The target was NapD, a small bacterial chaperone involved in the maturation of periplasmic nitrate reductase. The modelled site lay mostly on its β-strands, with a few neighbouring loop and helix residues, and the binder was an antibody Fv.

Target sequence: MSLNEVHISSLIVHCAPEHLATIKSQIEEIDNAEIYGESPEGKIVVVMETENQGFITDNIEVINNLPNVLSTVLVYHQIETELDENESQNKNTGTQHSQTEGEV

Starting antibody: VH: QVQLKESGPGLVQPSQTLSLTCTVSGFSLTSSSVNWVRQATGRGLEWMGGVLSSSIISYNSALKSRLTITRDTSKSQVFLKMHSLQSEDTATYYCARNEVLPSENDDDRDAWGQGTTVTVSS VL: DIQMTQSPASLSASLGETVTIECRASEDIDGFLAWYQQKPGKSPQLLIYNADSLFTGVPSRFSGSGSGTQYSLKINSLQSEDVASYFCQHGLLPRSTFGGGTKLELK

Here is the predicted structure of the unmutated complex.
């Protein structure tokens, strides 16, 4: 596990429409997760920024076990290495990326 | 009331670095995402990258090697820096807010700057 | 990145006709798709979000449909002010790409 790794991932959470508000409120209590989008049919897009892959798995498990969550699908996972102190800065332009997983 | 405005040089030489600023008002960068989109004349829209309210940054994979997006939340500014410019980078550059989470106004869910035209002279 | 393929690239139609524009995603985007209208010399404007939800102020002659990888924008009873370019975009941040666009013209 590399120091200064950042794991960026997107999760689609599916529920019945009547449970949207409650489930959104519960997801918002997760410190390293942000609700990016939702649909009235009961779909929520959650973006997560975590220190490692284990925290992604932990968050997915927590969300998947929330009452009335029908499914969770990881649709994006990228690993970035921080190189300076700019807000959420990117990698240098060297032709190599530190990402190794989760382009889906 | 929600506004985004792009600023920067209109003319840049090949191989130089482009630096653009998006200045926002009427919302906080910590509550909304901002995206950079460009459009060459007579062509389609190309998403370049964006920064989420949480400060997560994402890039178009085709541009990632030469593109840096940063922001200064205290100045309400988002920055785009792209090096190794070529004539194909001549375009109108937009910054835009794509907001899915509720804001104070529903009309704020979609807001675009007017765009700034950048010409890369040969 | 998810690729968005839009068809047709250009379209000519008469006032009052119904037109349909198609958008295909390279991966299942689960209904997180937006449609934009761009008039010449102007910035894009949102028409449809979440595949089939009309944005505020958009005329009801616009409608969206689709699921999975296949989506459509329909314009019923074409008006002269509908002459524009139309783009689809997926909304699965942090990945976000546009279709190639459809230029709509009057016959």
């Amino acid at each position: 596990m590399s120091l200064n790794e950042v794991h960026i991932s997107s999760l689609i959470v599916h529920c019945a429409p009547e449970h949207l508000a409650t489930i959104k409120s519960q997801i918002e209590e997760i410190d390293n997760a942000e609700i990016y989008g939702e649909s009235p049919e009961g779909k929520i897009v959650v973006v997560m920024e975590t220190e490692n892959q284990g925290f992604i798995t932990d968050n997915i498990e927590v969300i998947n076990n929330l009452p009335n969550v029908l499914s969770t699908v990881l649709v994006y996972h990228q690993i970035e290495t921080e190189l300076d102190e700019n807000e959420s800065q990117n990698k240098n332009t060297g032709t190599q990326h530190s990402q190794t997983e989760g382009e889906v | 009331q929600v506004q985004l405005k792009e600023s920067g040089p209109g003319l840049v030489q090949p191989s130089q670095t482009l630096s653009l600023t998006c200045t926002v008002s009427g919302f906080s960068l910590t509550s909304s995402s901002v995206n950079w989109v460009r459009q060459a004349t007579g062509r389609g829209l190309e998403w370049m990258g964006g920064v989420l309210s949480s400060s997560i940054i994402s890039y178009n994979s085709a541009l990632k090697s030469r593109l840096t997006i940063t922001r200064d939340t205290s100045k309400s500014q988002v920055f785009l820096k792209m090096h190794s410019l070529q004539s194909e980078d001549t375009a109108t550059y937009y910054c835009a807010r794509n907001e899915v989470l509720p804001s104070e106004n529903d009309d704020d869910r979609d807001a675009w700057g007017q765009g700034t035209t950048v010409t890369v002279s040969s | 990145d998810i690729q968005m393929t839009q068809s047709p690239a250009s379209l000519s139609a008469s006032l009052g006709e119904t037109v349909t524009i198609e958008c295909r995603a390279s991966e299942d985007i689960d209904g997180f798709l937006a449609w934009y209208q761009q008039k010449p010399g102007k910035s894009p404007q949102l028409l449809i979000y979440n595949a089939d939800s009309l944005f505020t102020g958009v005329p009801s002659r616009f409608s969206g449909s689709g699921s999975g990888t296949q989506y459509s924008l329909k314009i019923n009873s074409l008006q002269s002010e509908d002459v524009a370019s139309y783009f689809c975009q997926h909304g699965l941040l942090p990945r976000s790409t546009f279709g190639g666009g459809t230029k709509l013209e009057l016959k």

Nothing here was measured: the structures were predicted, and every effect came from a computed assessment of the modelled interface. Antibody residues are labelled heavy or light and numbered sequentially along each chain; all others belong to NapD. Each design was built on the best one so far, called the template.

The first design changed heavy serine 58 to threonine in CDR-H2 and heavy valine 100 to lysine in CDR-H3. The starting antibody had no reliable pose, so neither old residue had identifiable partners. Predicted binding was stronger, and the design became the template. Neither new side chain touched NapD consistently, so the contacts did not explain the gain, and neither mutation could be credited alone.

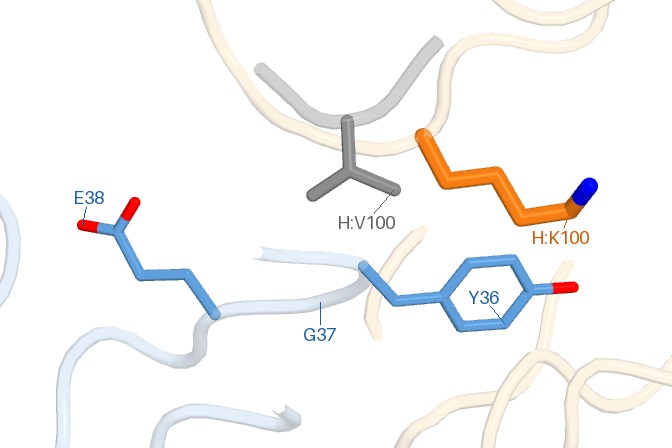
Heavy valine 100 to lysine near Tyr36, Gly37 and Glu38, with the old side chain gray, the new one orange and target residues blue. Throughout, dashed lines are the polar contacts of just the one model drawn; the text counts only contacts that most of the models share.

Next came heavy isoleucine 56 to histidine, at a CDR-H2 position that rested against Val47, Met48 and Glu49. This came out behind in the prediction and was dropped. The model no longer settled on a convincing pose. A flat, polar imidazole was probably a poor substitute for a branched aliphatic group beside Val47.

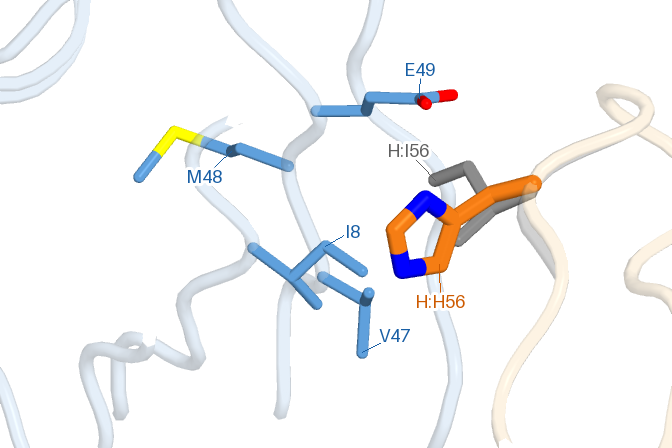
Heavy isoleucine 56 to histidine, overlaid on the template's pose, with Ile8, Val47, Met48 and Glu49.

In CDR-L3, light serine 96 to histidine replaced a residue that hydrogen-bonded to Tyr36. Predicted affinity fell, so the serine stayed. The histidine found no lasting partner, and the antibody shifted, gaining some contacts but pulling heavy Leu52 off Glu34, Tyr36 and Val47. The ring may have been too bulky to bond where the small hydroxyl had.

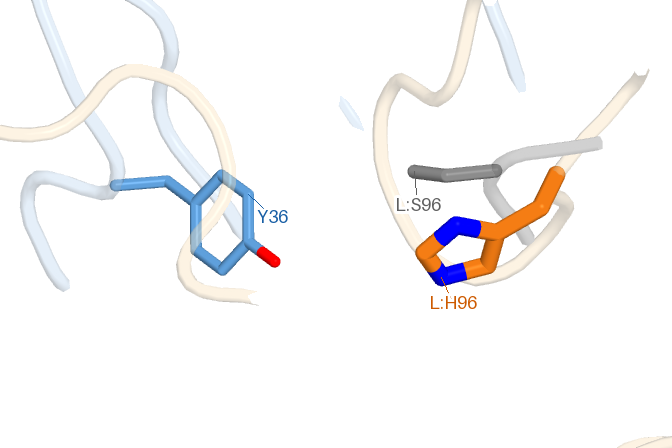
Light serine 96 to histidine beside Tyr36.

Heavy serine 54 to aspartate altered a CDR-H2 residue that lay against Glu34 and hydrogen-bonded to it through both backbone and side chain. The design scored far below the template and was discarded. No dependable pose remained. The likely cause was repulsion, since the mutation put a carboxylate where a hydroxyl had been bonding to a glutamate.

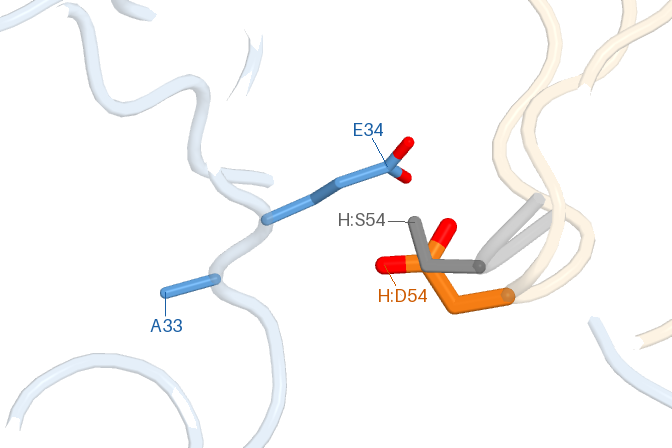
Heavy serine 54 to aspartate, overlaid on the template's pose, with Ala33 and Glu34.

Light aspartate 30 to tyrosine, in CDR-L1, replaced a residue that formed a salt bridge with Lys43. The mutation was expected to enhance affinity and was carried forward. The tyrosine packed against Ile12 and Val75, and in the adjusted pose light Phe32 also reached Ile12, while the backbone of light Leu93 switched its hydrogen bond from Tyr36 to Ser10. Covering hydrophobic surface with a ring was apparently worth more than the ion pair, which would have had to compete with water.

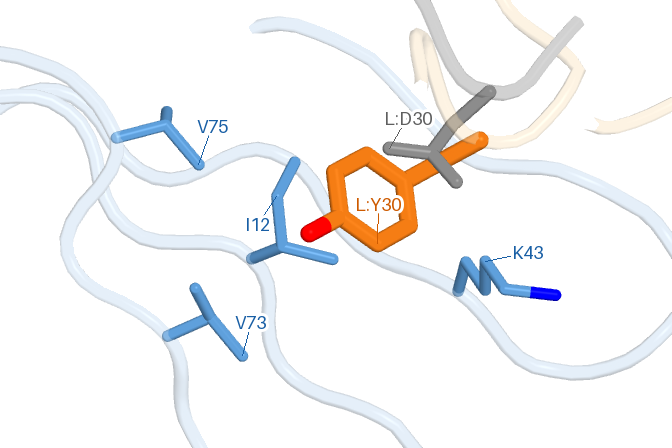
Light aspartate 30 to tyrosine among Ile12, Lys43, Val73 and Val75.

The following design combined light tyrosine 30 to asparagine with light leucine 92 to phenylalanine. The tyrosine had covered Ile12 and Val75, while the leucine only grazed Ile12 and Val45. Predicted binding was much weaker, and neither mutation was kept. The pose moved, light Asn30 retained only Ile12, and light Phe92 merely brushed Tyr36. Reduced hydrophobic coverage was a plausible reason, though the two effects could not be separated.

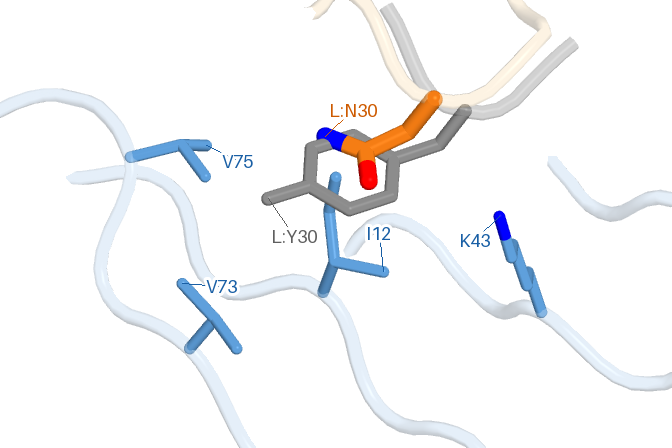
Light tyrosine 30 to asparagine with Ile12, Lys43, Val73 and Val75.

Heavy serine 54 to arginine revisited the residue that packed against and hydrogen-bonded to Glu34. It came out ahead in the prediction and became the template. The arginine kept the backbone bond and packing at Glu34 and added hydrogen bonds to the backbone of Glu28, Ile30 and Ala33. As the pose shifted, heavy Ser53 gained a backbone bond to Glu34. Arginine's reach and multiple donors probably suited this cluster of carbonyl oxygens, and its positive charge the acidic surroundings.

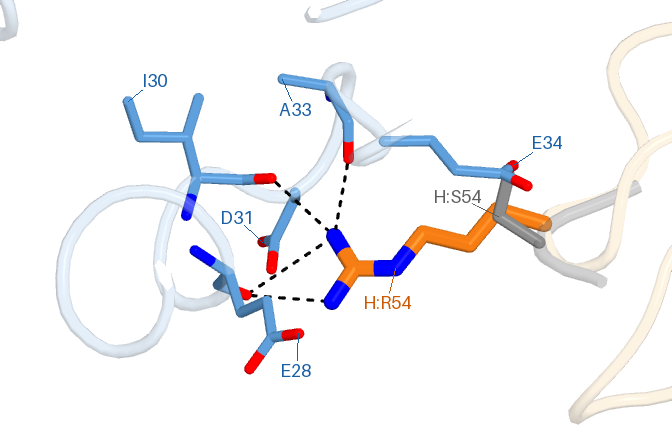
Heavy serine 54 to arginine with Glu28, Ile30, Asp31, Ala33 and Glu34.

Heavy arginine 54 to asparagine then changed the residue linking Glu34 to those three backbone groups. Predicted affinity fell steeply, and the arginine was retained. Asparagine still touched and hydrogen-bonded to Glu34, but the bonds to Glu28, Ile30 and Ala33 vanished, and heavy Leu52 and heavy Ser53 each lost a contact with Glu34. A short, neutral amide seemed unable to span the same site.

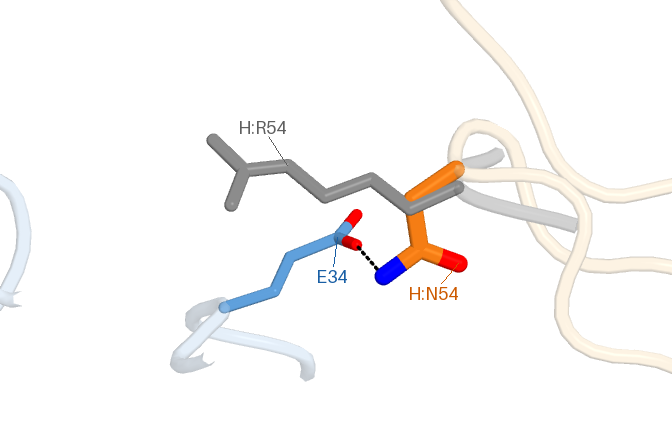
Heavy arginine 54 to asparagine beside Glu34, with the template overlaid on the new pose.

Light proline 94 to methionine targeted a CDR-L3 residue nestled against Val47 and Tyr76. This scored below the template and was set aside. Methionine touched the same partners, but the pose changed, and despite new packing elsewhere, light Leu93 lost its backbone bond to Tyr36 and light Phe32 left Gly37. Proline restricts the backbone, so its value may have lain in shaping the loop.

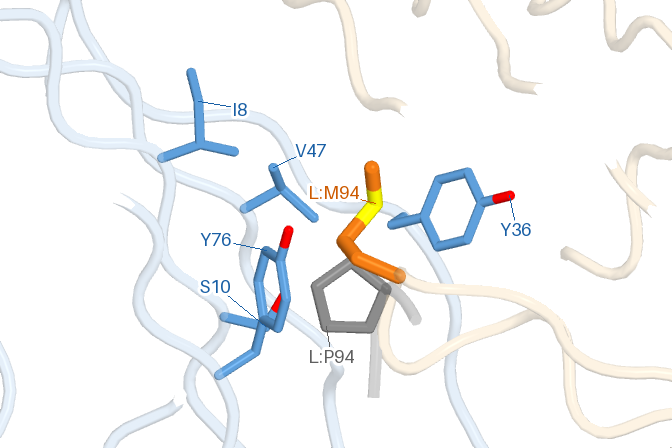
Light proline 94 to methionine with Ile8, Ser10, Tyr36, Val47 and Tyr76.

Heavy aspartate 107 to tyrosine concerned a CDR-H3 residue with no consistent target contact. Predicted binding was essentially unchanged, and the template stood. The tyrosine did not engage NapD either, which presumably explained why so different a side chain mattered so little.

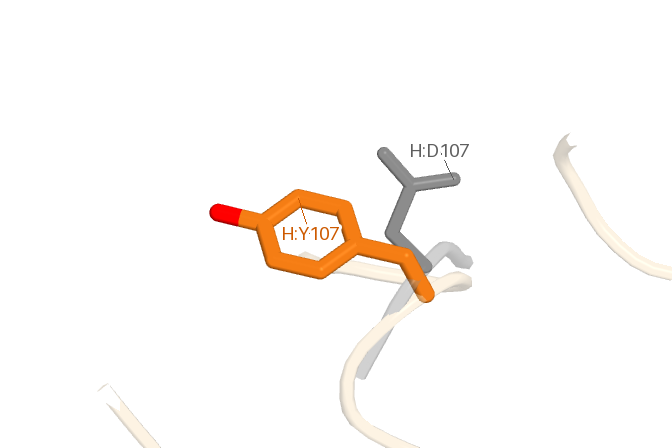
Heavy aspartate 107 to tyrosine, with no target residue near enough to show.

Another design made heavy isoleucine 56 to asparagine, where the isoleucine now packed against Val47 and Glu49. It came out far behind in the prediction and was rejected. Asparagine hydrogen-bonded to Glu49 and touched Ile8, but left Val47. In the shifted pose, heavy Leu52 also lost Val47, and heavy Leu101 lost Ile35 and Glu38. The new polar bond apparently could not repay the missing nonpolar packing.

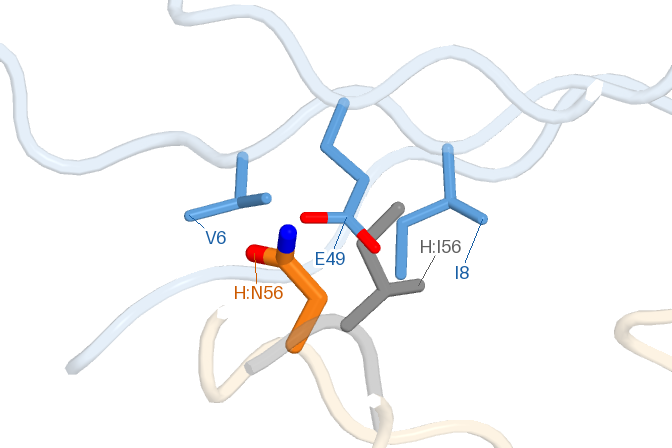
Heavy isoleucine 56 to asparagine with Val6, Ile8 and Glu49, the template overlaid on the new pose.

Light proline 94 to tyrosine was paired with light arginine 95 to lysine. The proline sat on Val47 and Tyr76, and the arginine hydrogen-bonded to Tyr76 and Gln78 while lying against the latter. The pair was expected to reduce affinity sharply and was not adopted. The tyrosine added contact with Ile8, but the lysine only packed on Tyr76, making neither hydrogen bond. The pose moved, and light Leu93 again lost its bond to Tyr36. Altered loop shape, the missing guanidinium, or both could have been responsible.

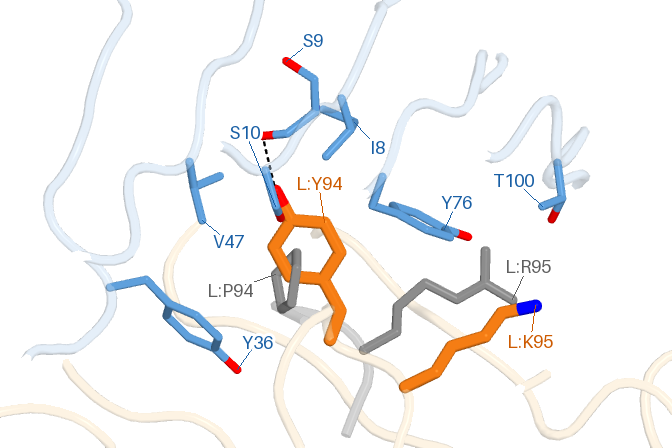
Light proline 94 to tyrosine and light arginine 95 to lysine near Ile8, Tyr36, Val47 and Tyr76.

Heavy serine 53 to glycine changed a residue that bonded to Glu34 through both its hydroxyl and its backbone. The design scored about level with the template, which was kept. Glycine preserved the backbone bond, and heavy Ile56 picked up Ile8. The hydroxyl therefore looked dispensable.

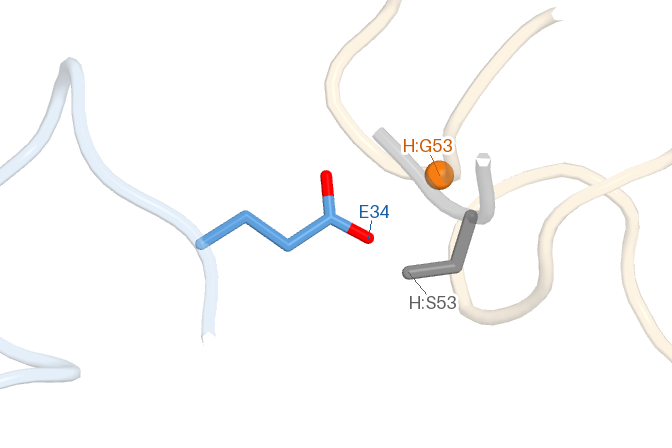
Heavy serine 53 to glycine beside Glu34.

In CDR-H3, heavy leucine 101 to phenylalanine swapped a side chain lying across Ile35, Gly37 and Glu38. Predicted affinity held steady, and the leucine remained. The ring covered the same residues, while light Phe32 lost touch with Gly37. This surface seemed to accept either hydrophobic group without rewarding extra size.

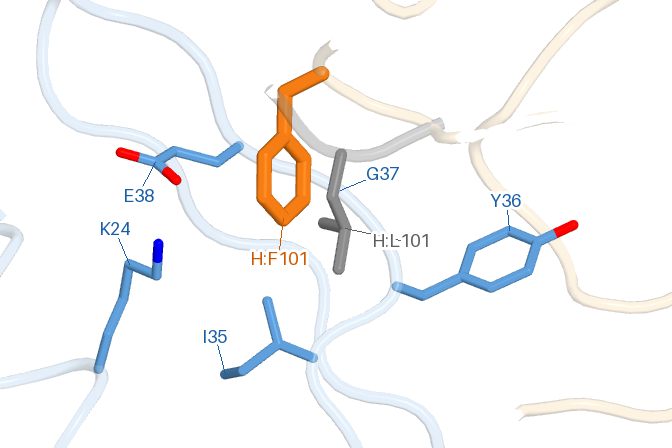
Heavy leucine 101 to phenylalanine with Lys24, Ile35, Tyr36, Gly37 and Glu38.

Heavy serine 33 to alanine, in CDR-H1, was tried together with heavy isoleucine 56 to histidine. The serine had no regular partner, and the isoleucine packed on Val47 and Glu49. Predicted binding was weaker, so the template was unchanged. The alanine touched Tyr36, and the histidine hydrogen-bonded to Glu49 but gave up Val47. Heavy Arg54 also traded its bond to Glu28 for one to Asp31. Histidine was the likelier cause, given its result on an earlier template, although the alanine was never tested alone.

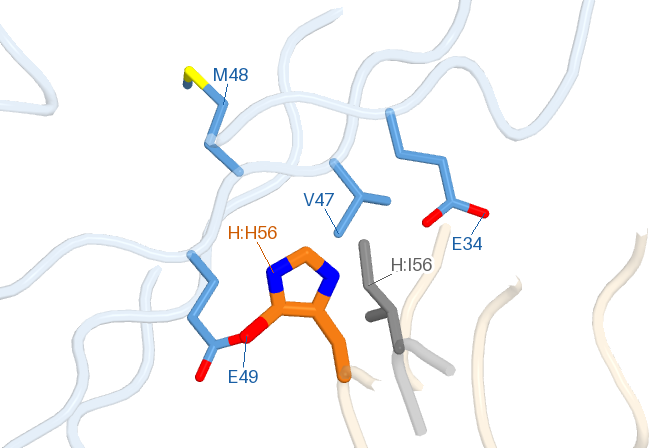
Heavy isoleucine 56 to histidine with Glu34, Val47, Met48 and Glu49.

Heavy aspartate 107 to tyrosine returned alongside light leucine 93 to proline. The aspartate lacked stable contacts, whereas the leucine packed on Tyr76 and bonded to Tyr36 through its backbone. The combination scored below the template and was dropped. Heavy Tyr107 again stayed clear of NapD, and its neutral result alone pointed to the proline. Light Pro93 packed on Tyr36, Val45 and Val47, with a backbone bond to Ser10 instead. In the shifted pose heavy Lys100 formed a salt bridge with Glu34, but CDR-H2 lost contacts with Glu34 and Glu28. Proline lacks a backbone NH and constrains the chain, which may have forced this rearrangement.

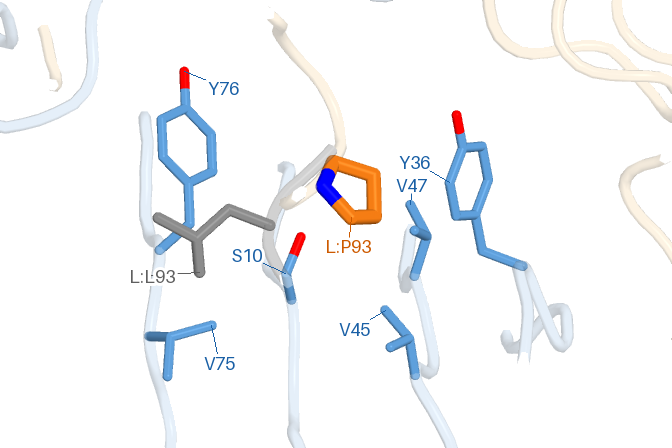
Light leucine 93 to proline with Ser10, Tyr36, Val45, Val47, Val75 and Tyr76.

The best design overall thus carried heavy serine 58 to threonine, heavy valine 100 to lysine, light aspartate 30 to tyrosine and heavy serine 54 to arginine. Its predicted binding was far stronger than that of the starting antibody, though the modelled interface was only moderately confident.

Final antibody: VH: QVQLKESGPGLVQPSQTLSLTCTVSGFSLTSSSVNWVRQATGRGLEWMGGVLSRSIITYNSALKSRLTITRDTSKSQVFLKMHSLQSEDTATYYCARNEKLPSENDDDRDAWGQGTTVTVSS VL: DIQMTQSPASLSASLGETVTIECRASEDIYGFLAWYQQKPGKSPQLLIYNADSLFTGVPSRFSGSGSGTQYSLKINSLQSEDVASYFCQHGLLPRSTFGGGTKLELK

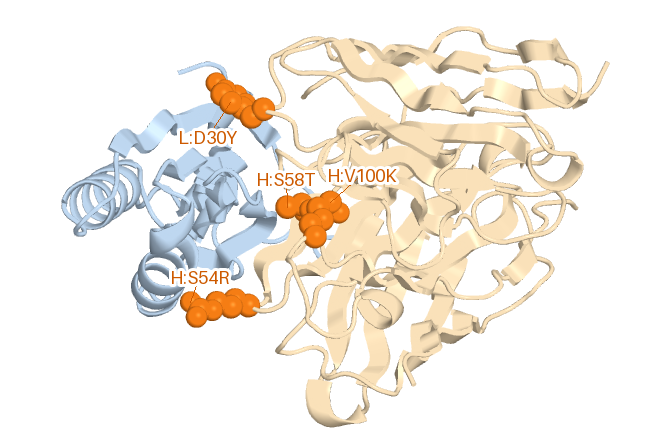
The final complex, with NapD pale blue, the antibody pale orange and side chains that differ from the start as orange spheres.

Taken together, the predictions favored a long, positive hydrogen-bond donor at heavy 54, reaching the backbone of Glu28, Ile30 and Ala33, with the CDR-H2 main chain bonded to Glu34. On the hydrophobic surface they favored isoleucine at heavy 56 over Val47 and an aromatic ring at light 30 over Ile12 and Val75. In CDR-L3 they preferred leucine at light 93 and proline at light 94 against Tyr76, and a small serine at light 96. Light Arg95, bonded to Tyr76 and Gln78, looked worth keeping, though it was never changed alone.

Heavy Leu52, light Phe32 and a salt bridge from heavy Lys64 to Glu80 also contributed contacts but went untested. Heavy 101 accepted leucine or phenylalanine, heavy 53 tolerated glycine, and heavy 107 made little difference. The predictions argued against short acidic or amide side chains at heavy 54, polar replacements at heavy 56 even when they bonded to Glu49, and CDR-L3 mutations that disturbed the backbone bond to Tyr36.